# Substitutions in an antibody Fv designed against an HTH HARE-type domain

The target is an HTH HARE-type domain-containing protein from Bilateria.

Target sequence (residues cited without a prefix): MKDKQKRKKERTWAEAARMVLENFSDAPMTPKQILHVIQTKGLKEMSGTAPLACLVTMLHSQVRGDRVKNSIFFKLPGRMSLFTLKVLHSEIGLPSAAGR

Starting Fv (heavy chain H: and light chain L:, each numbered sequentially): VH: EVQLVESGGGLVQPGGSLRLSCAASGFTFSDYDMNWVRQAPGKGLEWVGQIEYKAADYTTHYAESVKGRFTISRDDSKNSLYLQMNSLKTEDTAVYYCARDEFGGDPARYWGQGTTVTVSS VL: DIVMTQTPLSLSVTPGQPASISCKSSQSFLSKSLESLVNWVLQKPGQSPQRLIYEVSKRDSGVPDRFSGSGSGTDFTLKISRVEAEDVGVYYCMQEIRGATFGQGTKLEIK

The predicted pose of the binder on its target:
Amino acid sequence: MKDKQKRKKERTWAEAARMVLENFSDAPMTPKQILHVIQTKGLKEMSGTAPLACLVTMLHSQVRGDRVKNSIFFKLPGRMSLFTLKVLHSEIGLPSAAGR
Amino acid sequence: EVQLVESGGGLVQPGGSLRLSCAASGFTFSDYDMNWVRQAPGKGLEWVGQIEYKAADYTTHYAESVKGRFTISRDDSKNSLYLQMNSLKTEDTAVYYCARDEFGGDPARYWGQGTTVTVSS
Amino acid sequence: DIVMTQTPLSLSVTPGQPASISCKSSQSFLSKSLESLVNWVLQKPGQSPQRLIYEVSKRDSGVPDRFSGSGSGTDFTLKISRVEAEDVGVYYCMQEIRGATFGQGTKLEIK
């Protein structure tokens, strides 16, 4: 959409999370797990305060309201806030959550 | 200084109803998922249900054993979590704990002291 | 539902000796990432439960390093390298993926 928080062109939280969740063997994941990979692989600059809160807010904003139709993200039903990509969800068998 | 204090427990007959409360302090309550966990006398811990926080639209989840009988709600303006228990059974007799999940999807770290519910004729 | 099965259900240990508790899930988890969300909770006599180990092997603040967790897949273990008197209580493993599910508990006593 836009990301003008910094002058430099930087990867957005959504782009960084997508890069993490593209790994089939790792998804679905919690926001804390996604952030750990973003940090470990240097997928986004961590210059602000509260990076986990930013990531959590972005992920939830993408899976509710009018944005759901156009989002690439999917939040699995269940107790935890678990996220994957929409394209991967249709390919992932979920023995306990998806009714398989 | 995170504090969770349960209240509202008591003696109730089978088929009755009871409402539990959990008062929270020492943290921004609206930012956290909250749980109810129970422990029957002499038994282990059993998760009852969860209500997600504001940004997750307060979505609720329940253990199968309580689905349709128990309702979890919260009032962020009062820093309070609630458990409405209807159609109570003797097997619902337990100490009920509220517990706060860690931010980002981790399981509960902070627990209250519990409130006792006894369902008996 | 995912059932978490603990063995043994009771331990009596001489102070200074090691202890080991096994926890097995009835189903595999949804991803490798979710295997790391198995936790251990301790309930000391007369107290509320407290988190001991999270993410399989990470100790919570104030937990002595004689406690260690390990495991993968469906098999998880809590070890205490040298049991002390304050370790008495009931230990529960838990998973949180499809609702929270606790093991039956393992009561640790000093002999």
């Amino acid at each position: 959409m836009k990301d003008k928080q910094k002058r430099k062109k930087e990867r957005t939280w959504a782009e960084a999370a997508r890069m993490v969740l593209e790994n089939f063997s790792d998804a679905p994941m919690t926001p804390k797990q996604i952030l750990h990979v973003i940090q470990t692989k240097g997928l986004k600059e961590m210059s602000g305060t509260a990076p986990l809160a930013c990531l959590v807010t972005m992920l939830h904003s993408q899976v509710r309201g009018d944005r759901v139709k156009n989002s690439i993200f999917f939040k699995l039903p269940g107790r935890m806030s678990l996220f994957t990509l929409k394209v991967l969800h249709s390919e992932i068998g979920l023995p306990s959550a998806a009714g398989r | 200084e995170v504090q969770l204090v349960e209240s509202g427990g008591g003696l109730v007959q089978p088929g009755g109803s009871l409402r539990l409360s959990c008062a929270a302090s020492g943290f921004t309550f609206s930012d956290y998922d909250m749980n109810w966990v129970r422990q029957a006398p002499g038994k282990g811990l059993e998760w009852v249900g969860q209500i997600e926080y504001k940004a997750a639209d307060y979505t609720t989840h329940y253990a199968e054993s309580v689905k349709g009988r128990f309702t979890i709600s919260r009032d962020d303006s009062k820093n309070s979590l609630y458990l409405q228990m209807n159609s109570l059974k003797t097997e619902d007799t337990a100490v009920y704990y509220c517990a706060r999940d860690e931010f980002g999807g981790d399981p509960a770290r902070y627990w209250g002291q519990g409130t006792t519910v006894t369902v008996s004729s | 539902d995912i059932v978490m099965t603990q063995t043994p259900l009771s331990l009596s240990v001489t102070p200074g000796q090691p202890a080991s508790i096994s926890c097995k899930s009835s189903q595999s988890f949804l991803s490798k990432s979710l295997e790391s969300l198995v936790n251990w909770v301790l309930q000391k006599p007369g107290q509320s439960p407290q988190r001991l180990i999270y993410e399989v092997s990470k100790r919570d603040s104030g937990v002595p390093d004689r406690f260690s967790g390990s495991g993968s897949g469906t098999d998880f273990t809590l070890k205490i390298s040298r049991v002390e008197a304050e370790d008495v209580g009931v230990y529960y493993c838990m998973q949180e993926i499809r609702g929270a599910t606790f093991g039956q508990g393992t009561k640790l006593e000093i002999k």

All structures and binding effects described here are computed predictions, not experimental measurements.

## H:Asn35→Asp, H:Gly105→Val and L:Ser36→Asp

On a first assessment, combining H:Asn35→Asp, H:Gly105→Val and L:Ser36→Asp seems to hurt predicted binding. In the starting design, H:Asn35 hydrogen-bonds to Arg79 and L:Ser36 to Gln33, while H:Gly105 grazes Thr30 and Met80. The variant cannot be placed reliably on the target, so its contacts are unknown. Valine may restrict the CDR-H3 loop, but either new charge could also be responsible. The starting design remains the reference, the best design so far.

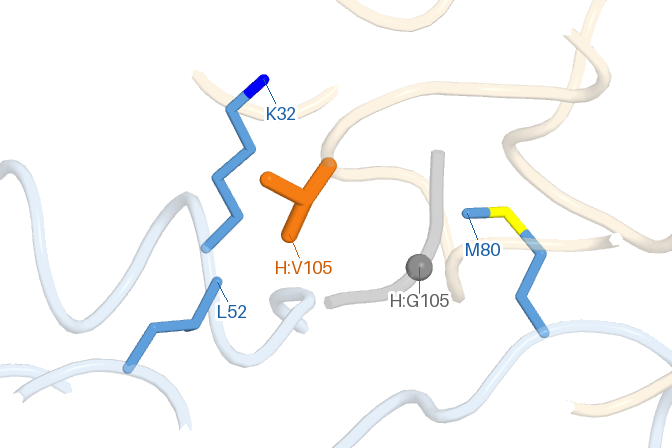
H:Gly105→Val is laid onto the earlier design's pose, with the old side chain gray, the new one orange, and target residues Lys32, Leu52 and Met80 blue. The close-ups each come from a single predicted structure, whose polar contacts are dashed; a bond that most other predictions lack is treated as absent in the text.

## H:Asp57→Gly and H:Ala108→Ile

With H:Asp57→Gly and H:Ala108→Ile, modelled engagement with the target likely intensifies. Glycine gives up a CDR-H2 salt bridge to Arg64, while H:Ile108 just reaches Arg79, where alanine has no stable contact. Elsewhere, H:Tyr53 gains a hydrogen bond to His60 and L:Leu34 settles against Pro28, suggesting that loop adjustments outweigh the lost charge pair. This variant becomes the reference.

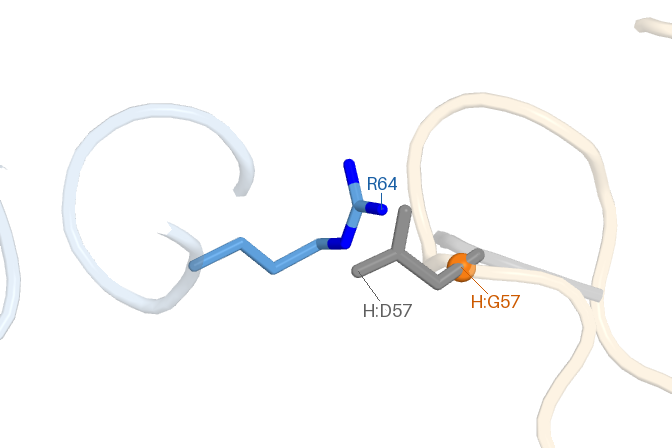
H:Asp57→Gly is shown beside target Arg64.

## H:Gly104→Leu and L:Ile97→Leu

Placing H:Gly104→Leu and L:Ile97→Leu in the binding region strongly disfavors predicted binding. In the reference, H:Gly104 forms a main-chain hydrogen bond with Lys32, and L:Ile97 lightly touches Arg79, Met80 and Leu82. No dependable binding geometry emerges for the variant. The bond to Lys32 may need glycine's small size, although the two substitutions cannot be separated. Neither is kept.

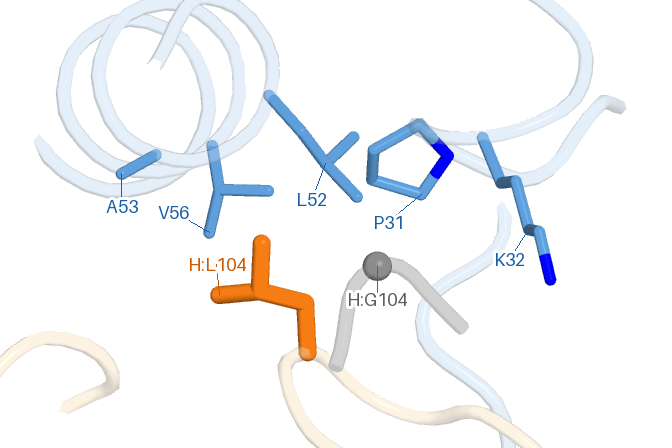
H:Gly104→Leu is shown with target Pro31, Lys32, Leu52, Ala53 and Val56.

## H:Asn35→Lys, H:Asp101→Arg and H:Phe103→Trp

Together, H:Asn35→Lys, H:Asp101→Arg and H:Phe103→Trp seem to hurt predicted binding severely. The reference holds Arg79 through a hydrogen bond from H:Asn35 and a salt bridge from H:Asp101, while H:Phe103 covers Leu52, Ala53 and Val56. The variant's placement is uncertain, but the new positive charges plausibly repel Arg79, and tryptophan may be too large for the hydrophobic patch. The reference stands.

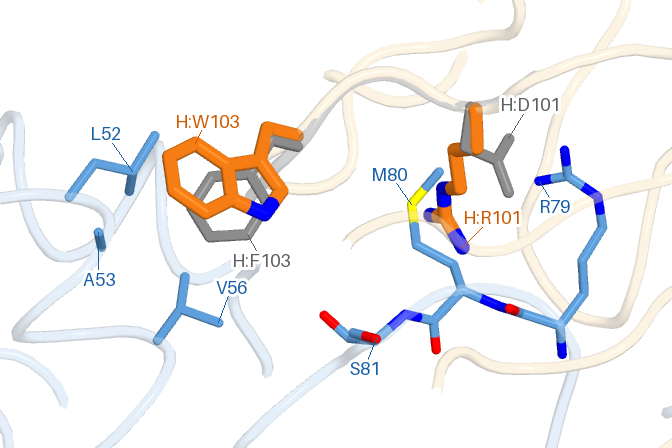
H:Phe103→Trp and H:Asp101→Arg are laid onto the earlier design's pose, near target Leu52, Ala53, Val56 and Arg79.

## H:Asn35→Tyr and L:Glu96→Phe

Computed engagement likely remains steady with H:Asn35→Tyr and L:Glu96→Phe. Arg79 loses its hydrogen bond to H:Asn35 and its salt bridge to L:Glu96, and the glutamate's packing against Arg79 and Met80 gives way to glancing contact. H:Glu102, however, gains a salt bridge to Lys32 and L:Ser31 meets Ala27, although H:Asp106 stops packing against Lys32. These changes may roughly cancel, and the reference is retained.

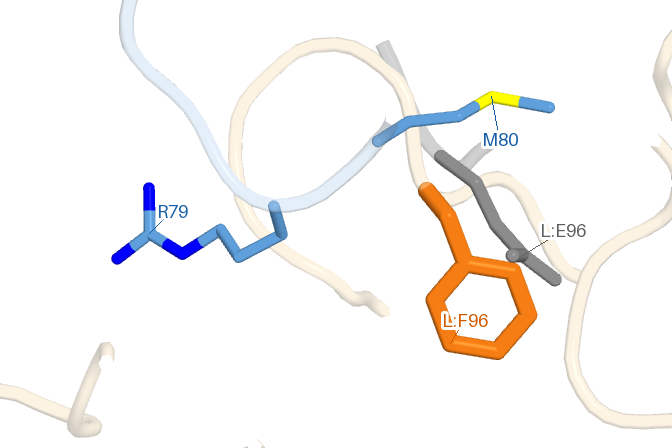
L:Glu96→Phe is shown beside target Arg79 and Met80.

## L:Ser36→Arg and L:Leu37→Ile

Within CDR-L1, L:Ser36→Arg and L:Leu37→Ile have a neutral influence on predicted binding. Arginine forfeits the serine's hydrogen bond to Gln33 and finds no lasting partner, whereas isoleucine turns a marginal contact with Met80 into packing. L:Ser31 also closes on Ala27, but the hydrogen bonds from H:Tyr53 to His60 and from the H:Ala55 backbone to Arg64 disappear. Packing seems to offset the polar losses, and the reference is unchanged.

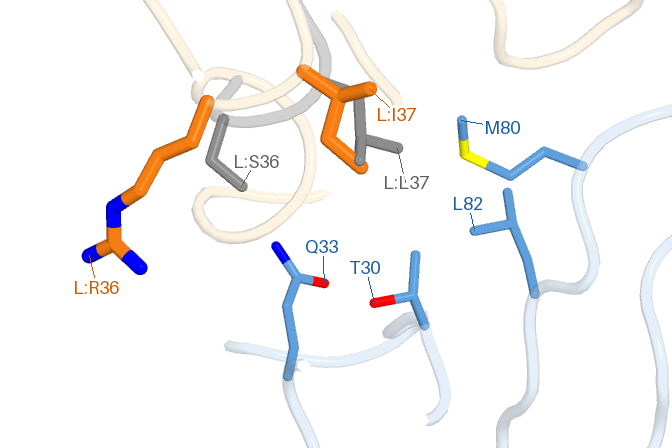
L:Leu37→Ile and L:Ser36→Arg are shown with target Thr30, Gln33, Met80 and Leu82.

## H:Gly57→Ser, H:Phe103→Ile and L:Leu34→Tyr

The combination of H:Gly57→Ser, H:Phe103→Ile and L:Leu34→Tyr seems to hurt modelled binding greatly. In the reference, H:Gly57 skims Arg64, H:Phe103 lies on the Leu52 patch, and L:Leu34 rests against Pro28 and Leu82. Tyrosine might crowd the site that leucine fills, but without a trustworthy model of the complex, contacts cannot identify the cause. The variant is set aside.

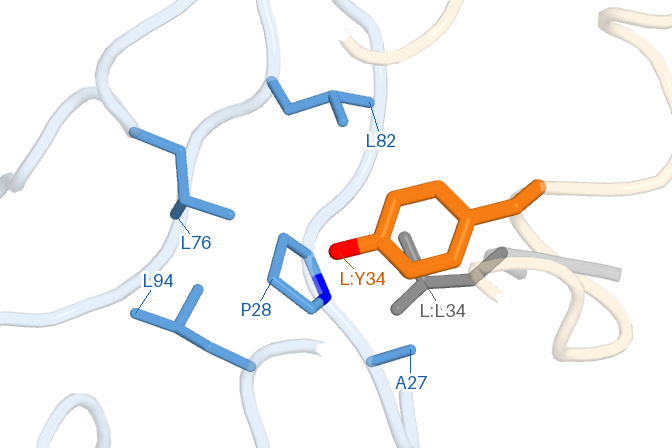
L:Leu34→Tyr is shown among target Ala27, Pro28, Leu76, Leu82 and Leu94.

## H:Glu52→Tyr, L:Arg98→Met and L:Ala100→Gln

With H:Glu52→Tyr, L:Arg98→Met and L:Ala100→Gln, predicted engagement likely fades sharply. Before substitution, H:Glu52 forms a salt bridge with Lys75, and both CDR-L3 residues sit in light contact with Arg79. The variant has no well-defined pose, leaving it open whether the lost charge, a disturbed CDR-L3 or their combination is responsible. The reference stays.

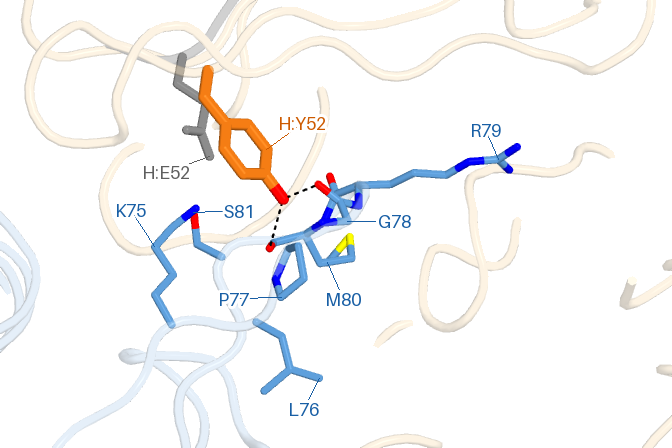
H:Glu52→Tyr is shown beside the target segment from Lys75 to Ser81.

## H:Tyr53→Met and L:Gly99→Thr

Introducing H:Tyr53→Met and L:Gly99→Thr strongly favors predicted binding. The side chains explain little: methionine exchanges tyrosine's hydrogen bond and packing with His60 for faint contact with Val56 and His60, and threonine, like glycine, only brushes Arg79. L:Leu34 also loses its packing against Pro28. However, L:Arg98 gains a main-chain hydrogen bond with Arg79, so the neighbouring threonine may steady CDR-L3, though its effect is not isolated. Both substitutions enter the reference.

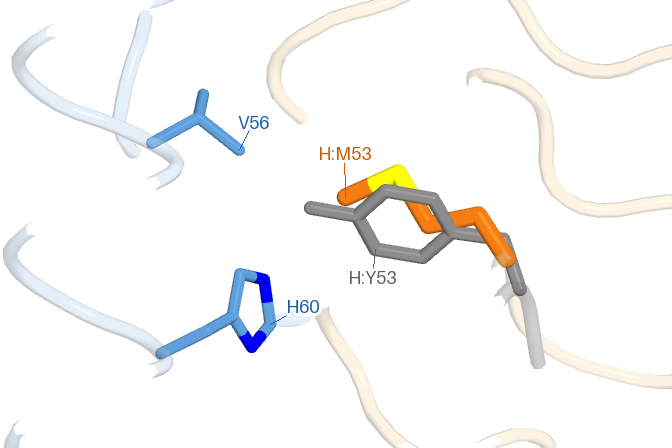
H:Tyr53→Met is shown with target Val56 and His60.

## H:Phe103→Trp, L:Tyr54→Val and L:Ile97→Glu

Taken together, H:Phe103→Trp, L:Tyr54→Val and L:Ile97→Glu seem to hurt computed binding badly. In the reference, H:Phe103 occupies the Leu52 patch, framework residue L:Tyr54 borders Lys32, and L:Ile97 grazes Met80 and Leu82. The variant yields no reliable complex. A carboxylate may be poorly tolerated beside those nonpolar residues, and tryptophan again accompanies a large decline without being tested alone. None of the substitutions is retained.

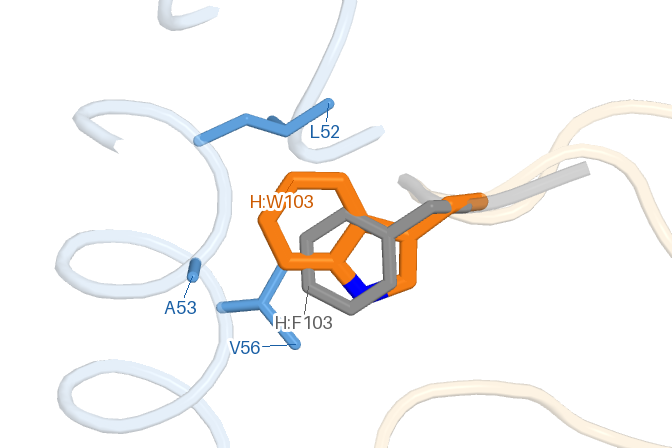
H:Phe103→Trp is shown against target Leu52, Ala53 and Val56.

## H:Phe103→Ile, H:Pro107→Gly and L:Leu30→Tyr

Predicted engagement likely strengthens with H:Phe103→Ile, H:Pro107→Gly and L:Leu30→Tyr. Isoleucine preserves the packing against Leu52, Ala53 and Val56, so its earlier poor showing probably reflects its context. L:Tyr30 rests on Pro95, whereas leucine rests on Pro28. Neither H:Pro107 nor its replacement holds a target contact, but glycine may let CDR-H3 relax.

Elsewhere, the H:Gly104 backbone gains a hydrogen bond to Thr30 and H:Met53 settles onto Val56. The gains apparently outweigh the loss of L:Glu96 packing against Arg79 and the approach of L:Lys58 to the like-charged Lys32. This variant becomes the reference.

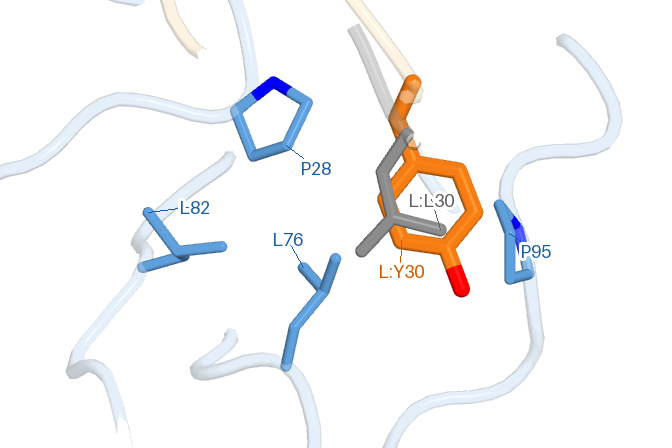
L:Leu30→Tyr is shown with target Pro28, Leu76, Leu82 and Pro95.

## H:Gly104→Phe and L:Ala100→Val

In the binding region, H:Gly104→Phe and L:Ala100→Val heavily disfavor modelled binding. Valine packs more closely against Arg79 than alanine does, and phenylalanine reaches Leu52 and Val56. Yet the glycine's backbone hydrogen bonds to Thr30 and Lys32 vanish, H:Ile103 loses Leu52 and Ala53, and H:Met53 loses Val56. The new ring appears to compete with its neighbours for a surface they already cover. The reference is kept.

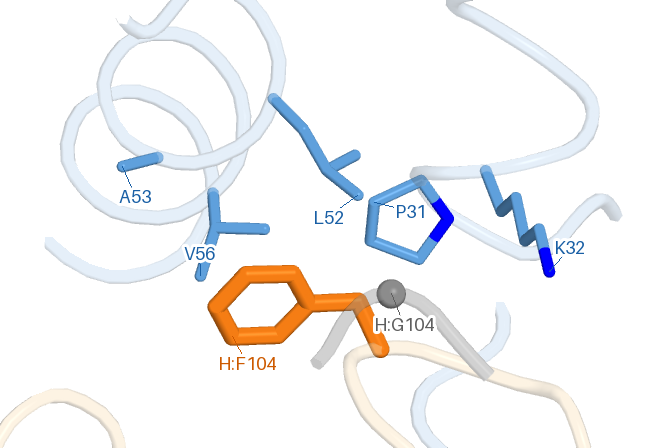
H:Gly104→Phe is shown with target Pro31, Lys32, Leu52, Ala53 and Val56.

## H:Ala55→Thr and L:Ser31→Ala

The pair H:Ala55→Thr and L:Ser31→Ala seems binding-neutral in the predictions. Threonine keeps the hydrogen bond to Arg64, as is reasonable for a bond made by the backbone. L:Ala31 firms up serine's loose contact with Pro28, and L:Ser33 gains a hydrogen bond to the Pro28 backbone, while H:Glu52 loses its bond to Ser81. Neither substitution is carried forward.

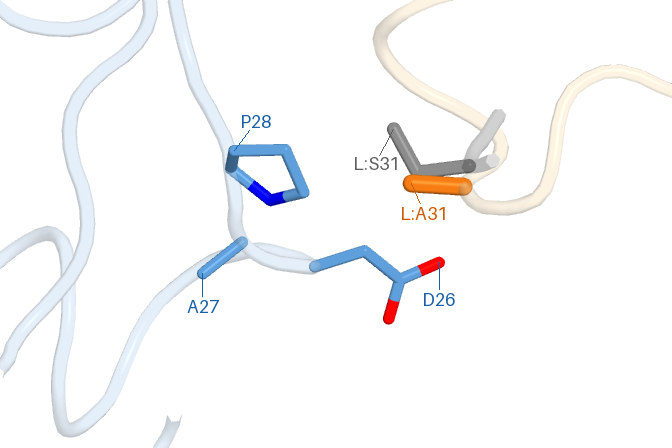
L:Ser31→Ala is shown beside target Asp26, Ala27 and Pro28.

## H:Ile103→Phe, L:Ser31→Lys and L:Ser33→Thr

With H:Ile103→Phe, L:Ser31→Lys and L:Ser33→Thr, engagement is expected to hold steady. Phenylalanine covers the same patch as isoleucine. L:Lys31 lies along Asp26 and Ala27 and forms a salt bridge with Asp26. L:Thr33 keeps the backbone bond to Gln33 but trades a hydrogen bond to the Asp26 main chain for packing against Met29. H:Met53 shifts from Val56 to His60, and the bonds from H:Glu52 to Ser81 and H:Gly104 to Thr30 are lost, perhaps offsetting the new salt bridge. The reference stands.

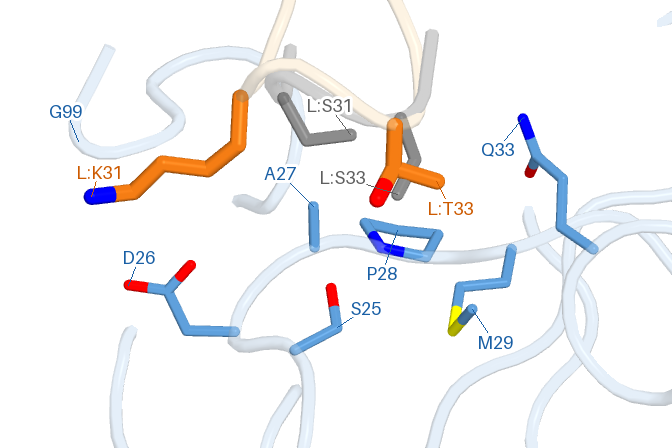
L:Ser33→Thr and L:Ser31→Lys are shown with target Asp26, Ala27, Pro28, Met29 and Gln33.

## H:Glu52→Tyr and L:Ser31→Tyr

Jointly, H:Glu52→Tyr and L:Ser31→Tyr have a neutral influence on computed binding. H:Tyr52 replaces the Lys75 salt bridge with a hydrogen bond, still bonds to Ser81, and packs against Lys75 and Arg79. It also bonds to the backbones of Gly78 and Arg79, while H:Gln50 loses its bond to the latter. L:Tyr31 spreads over Ala27, Pro28 and Leu94, and L:Glu96 regains packing against Arg79, but L:Tyr30 releases Pro95 and L:Ser33 loses its bond to Asp26.

Contacts thus seem to be redistributed without net benefit, and the reference remains. The result also suggests that H:Glu52→Tyr alone does not explain the steep decline seen alongside L:Arg98→Met and L:Ala100→Gln.

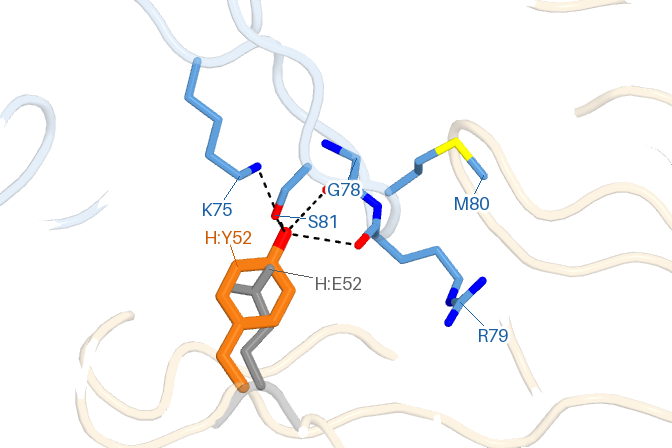
H:Glu52→Tyr is shown with target Lys75, Gly78, Arg79, Met80 and Ser81.

## H:Gly104→Leu and L:Tyr30→Pro

Combining H:Gly104→Leu with L:Tyr30→Pro seems to hurt predicted binding severely. Leucine presses against Lys32 and Leu52, but the backbone hydrogen bonds to Thr30 and Lys32 disappear and H:Ile103 loses Ala53 and Val56, much as it is disrupted beside H:Phe104. Proline gives up Pro95 for a slight touch on Pro28, and H:Glu52 no longer bonds to Ser81. Crowding in CDR-H3 is a plausible cause, though proline may contribute. The variant is not adopted.

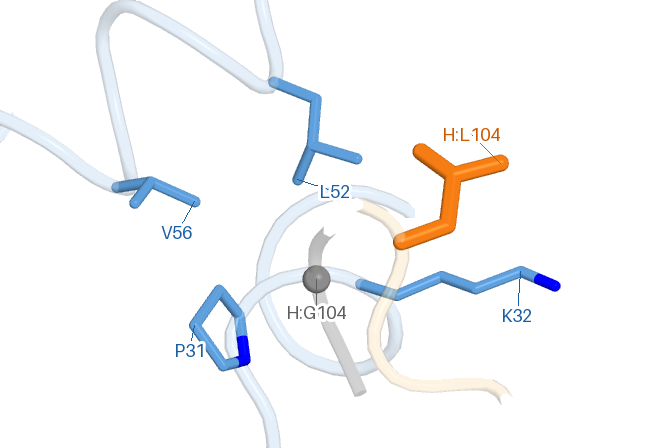
H:Gly104→Leu is shown with target Pro31, Lys32, Leu52 and Val56.

## The final design and the target's preferences

The best design overall is the reference established by H:Phe103→Ile, H:Pro107→Gly and L:Leu30→Tyr, which also carries H:Asp57→Gly, H:Ala108→Ile, H:Tyr53→Met and L:Gly99→Thr. It is predicted to bind far better than the starting design, and its interface is modelled with confidence.

Final Fv sequence: VH: EVQLVESGGGLVQPGGSLRLSCAASGFTFSDYDMNWVRQAPGKGLEWVGQIEMKAAGYTTHYAESVKGRFTISRDDSKNSLYLQMNSLKTEDTAVYYCARDEIGGDGIRYWGQGTTVTVSS VL: DIVMTQTPLSLSVTPGQPASISCKSSQSFYSKSLESLVNWVLQKPGQSPQRLIYEVSKRDSGVPDRFSGSGSGTDFTLKISRVEAEDVGVYYCMQEIRTATFGQGTKLEIK

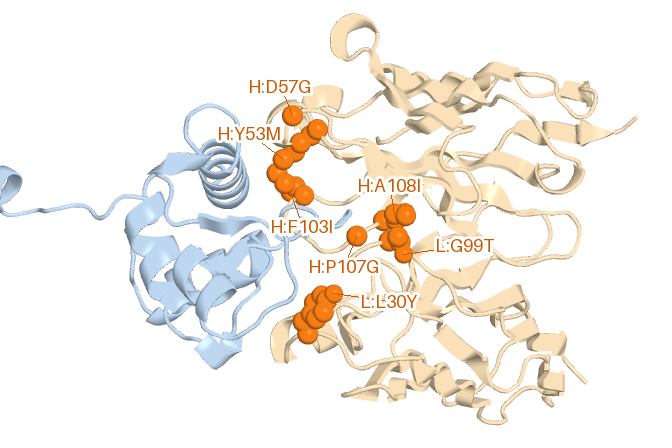
The final complex is shown with the target pale blue, the binder pale orange, and side chains that differ from the start as orange spheres.

The predictions favor a binder that surrounds Arg79 with acidic partners, H:Asp101 and L:Glu96, and with packing from H:Trp47, H:Gln50 and H:His61. The CDR-L3 backbone from L:Glu96 to L:Arg98 hydrogen-bonds to Arg79 and Met80, possibly supported by L:Thr99. Acidic side chains also suit Lys32, which pairs with H:Asp106 and L:Glu55, and Lys75, which pairs with H:Glu52. Individual salt bridges can be exchanged, however, since variants containing L:Phe96 or H:Tyr52 can match their reference.

The Leu52, Ala53 and Val56 patch accepts a hydrophobic H:Ile103 or H:Phe103, next to H:Gly104, whose backbone reaches Thr30 and Lys32. In CDR-L1, aliphatic L:Leu34 and L:Leu37 cover Leu82 and Met80, and L:Tyr30 meets Pro95, while L:Ser31 can give way to small, basic or aromatic residues without evident gain.

The predictions argue most consistently against bulky replacements for H:Gly104. With less certainty, because each appears only in combination, they also disfavor H:Trp103, positive charges facing Arg79, and an acid in place of L:Ile97. Overall, they favor side chains that fit the target while leaving its backbone hydrogen bonds to the binder intact.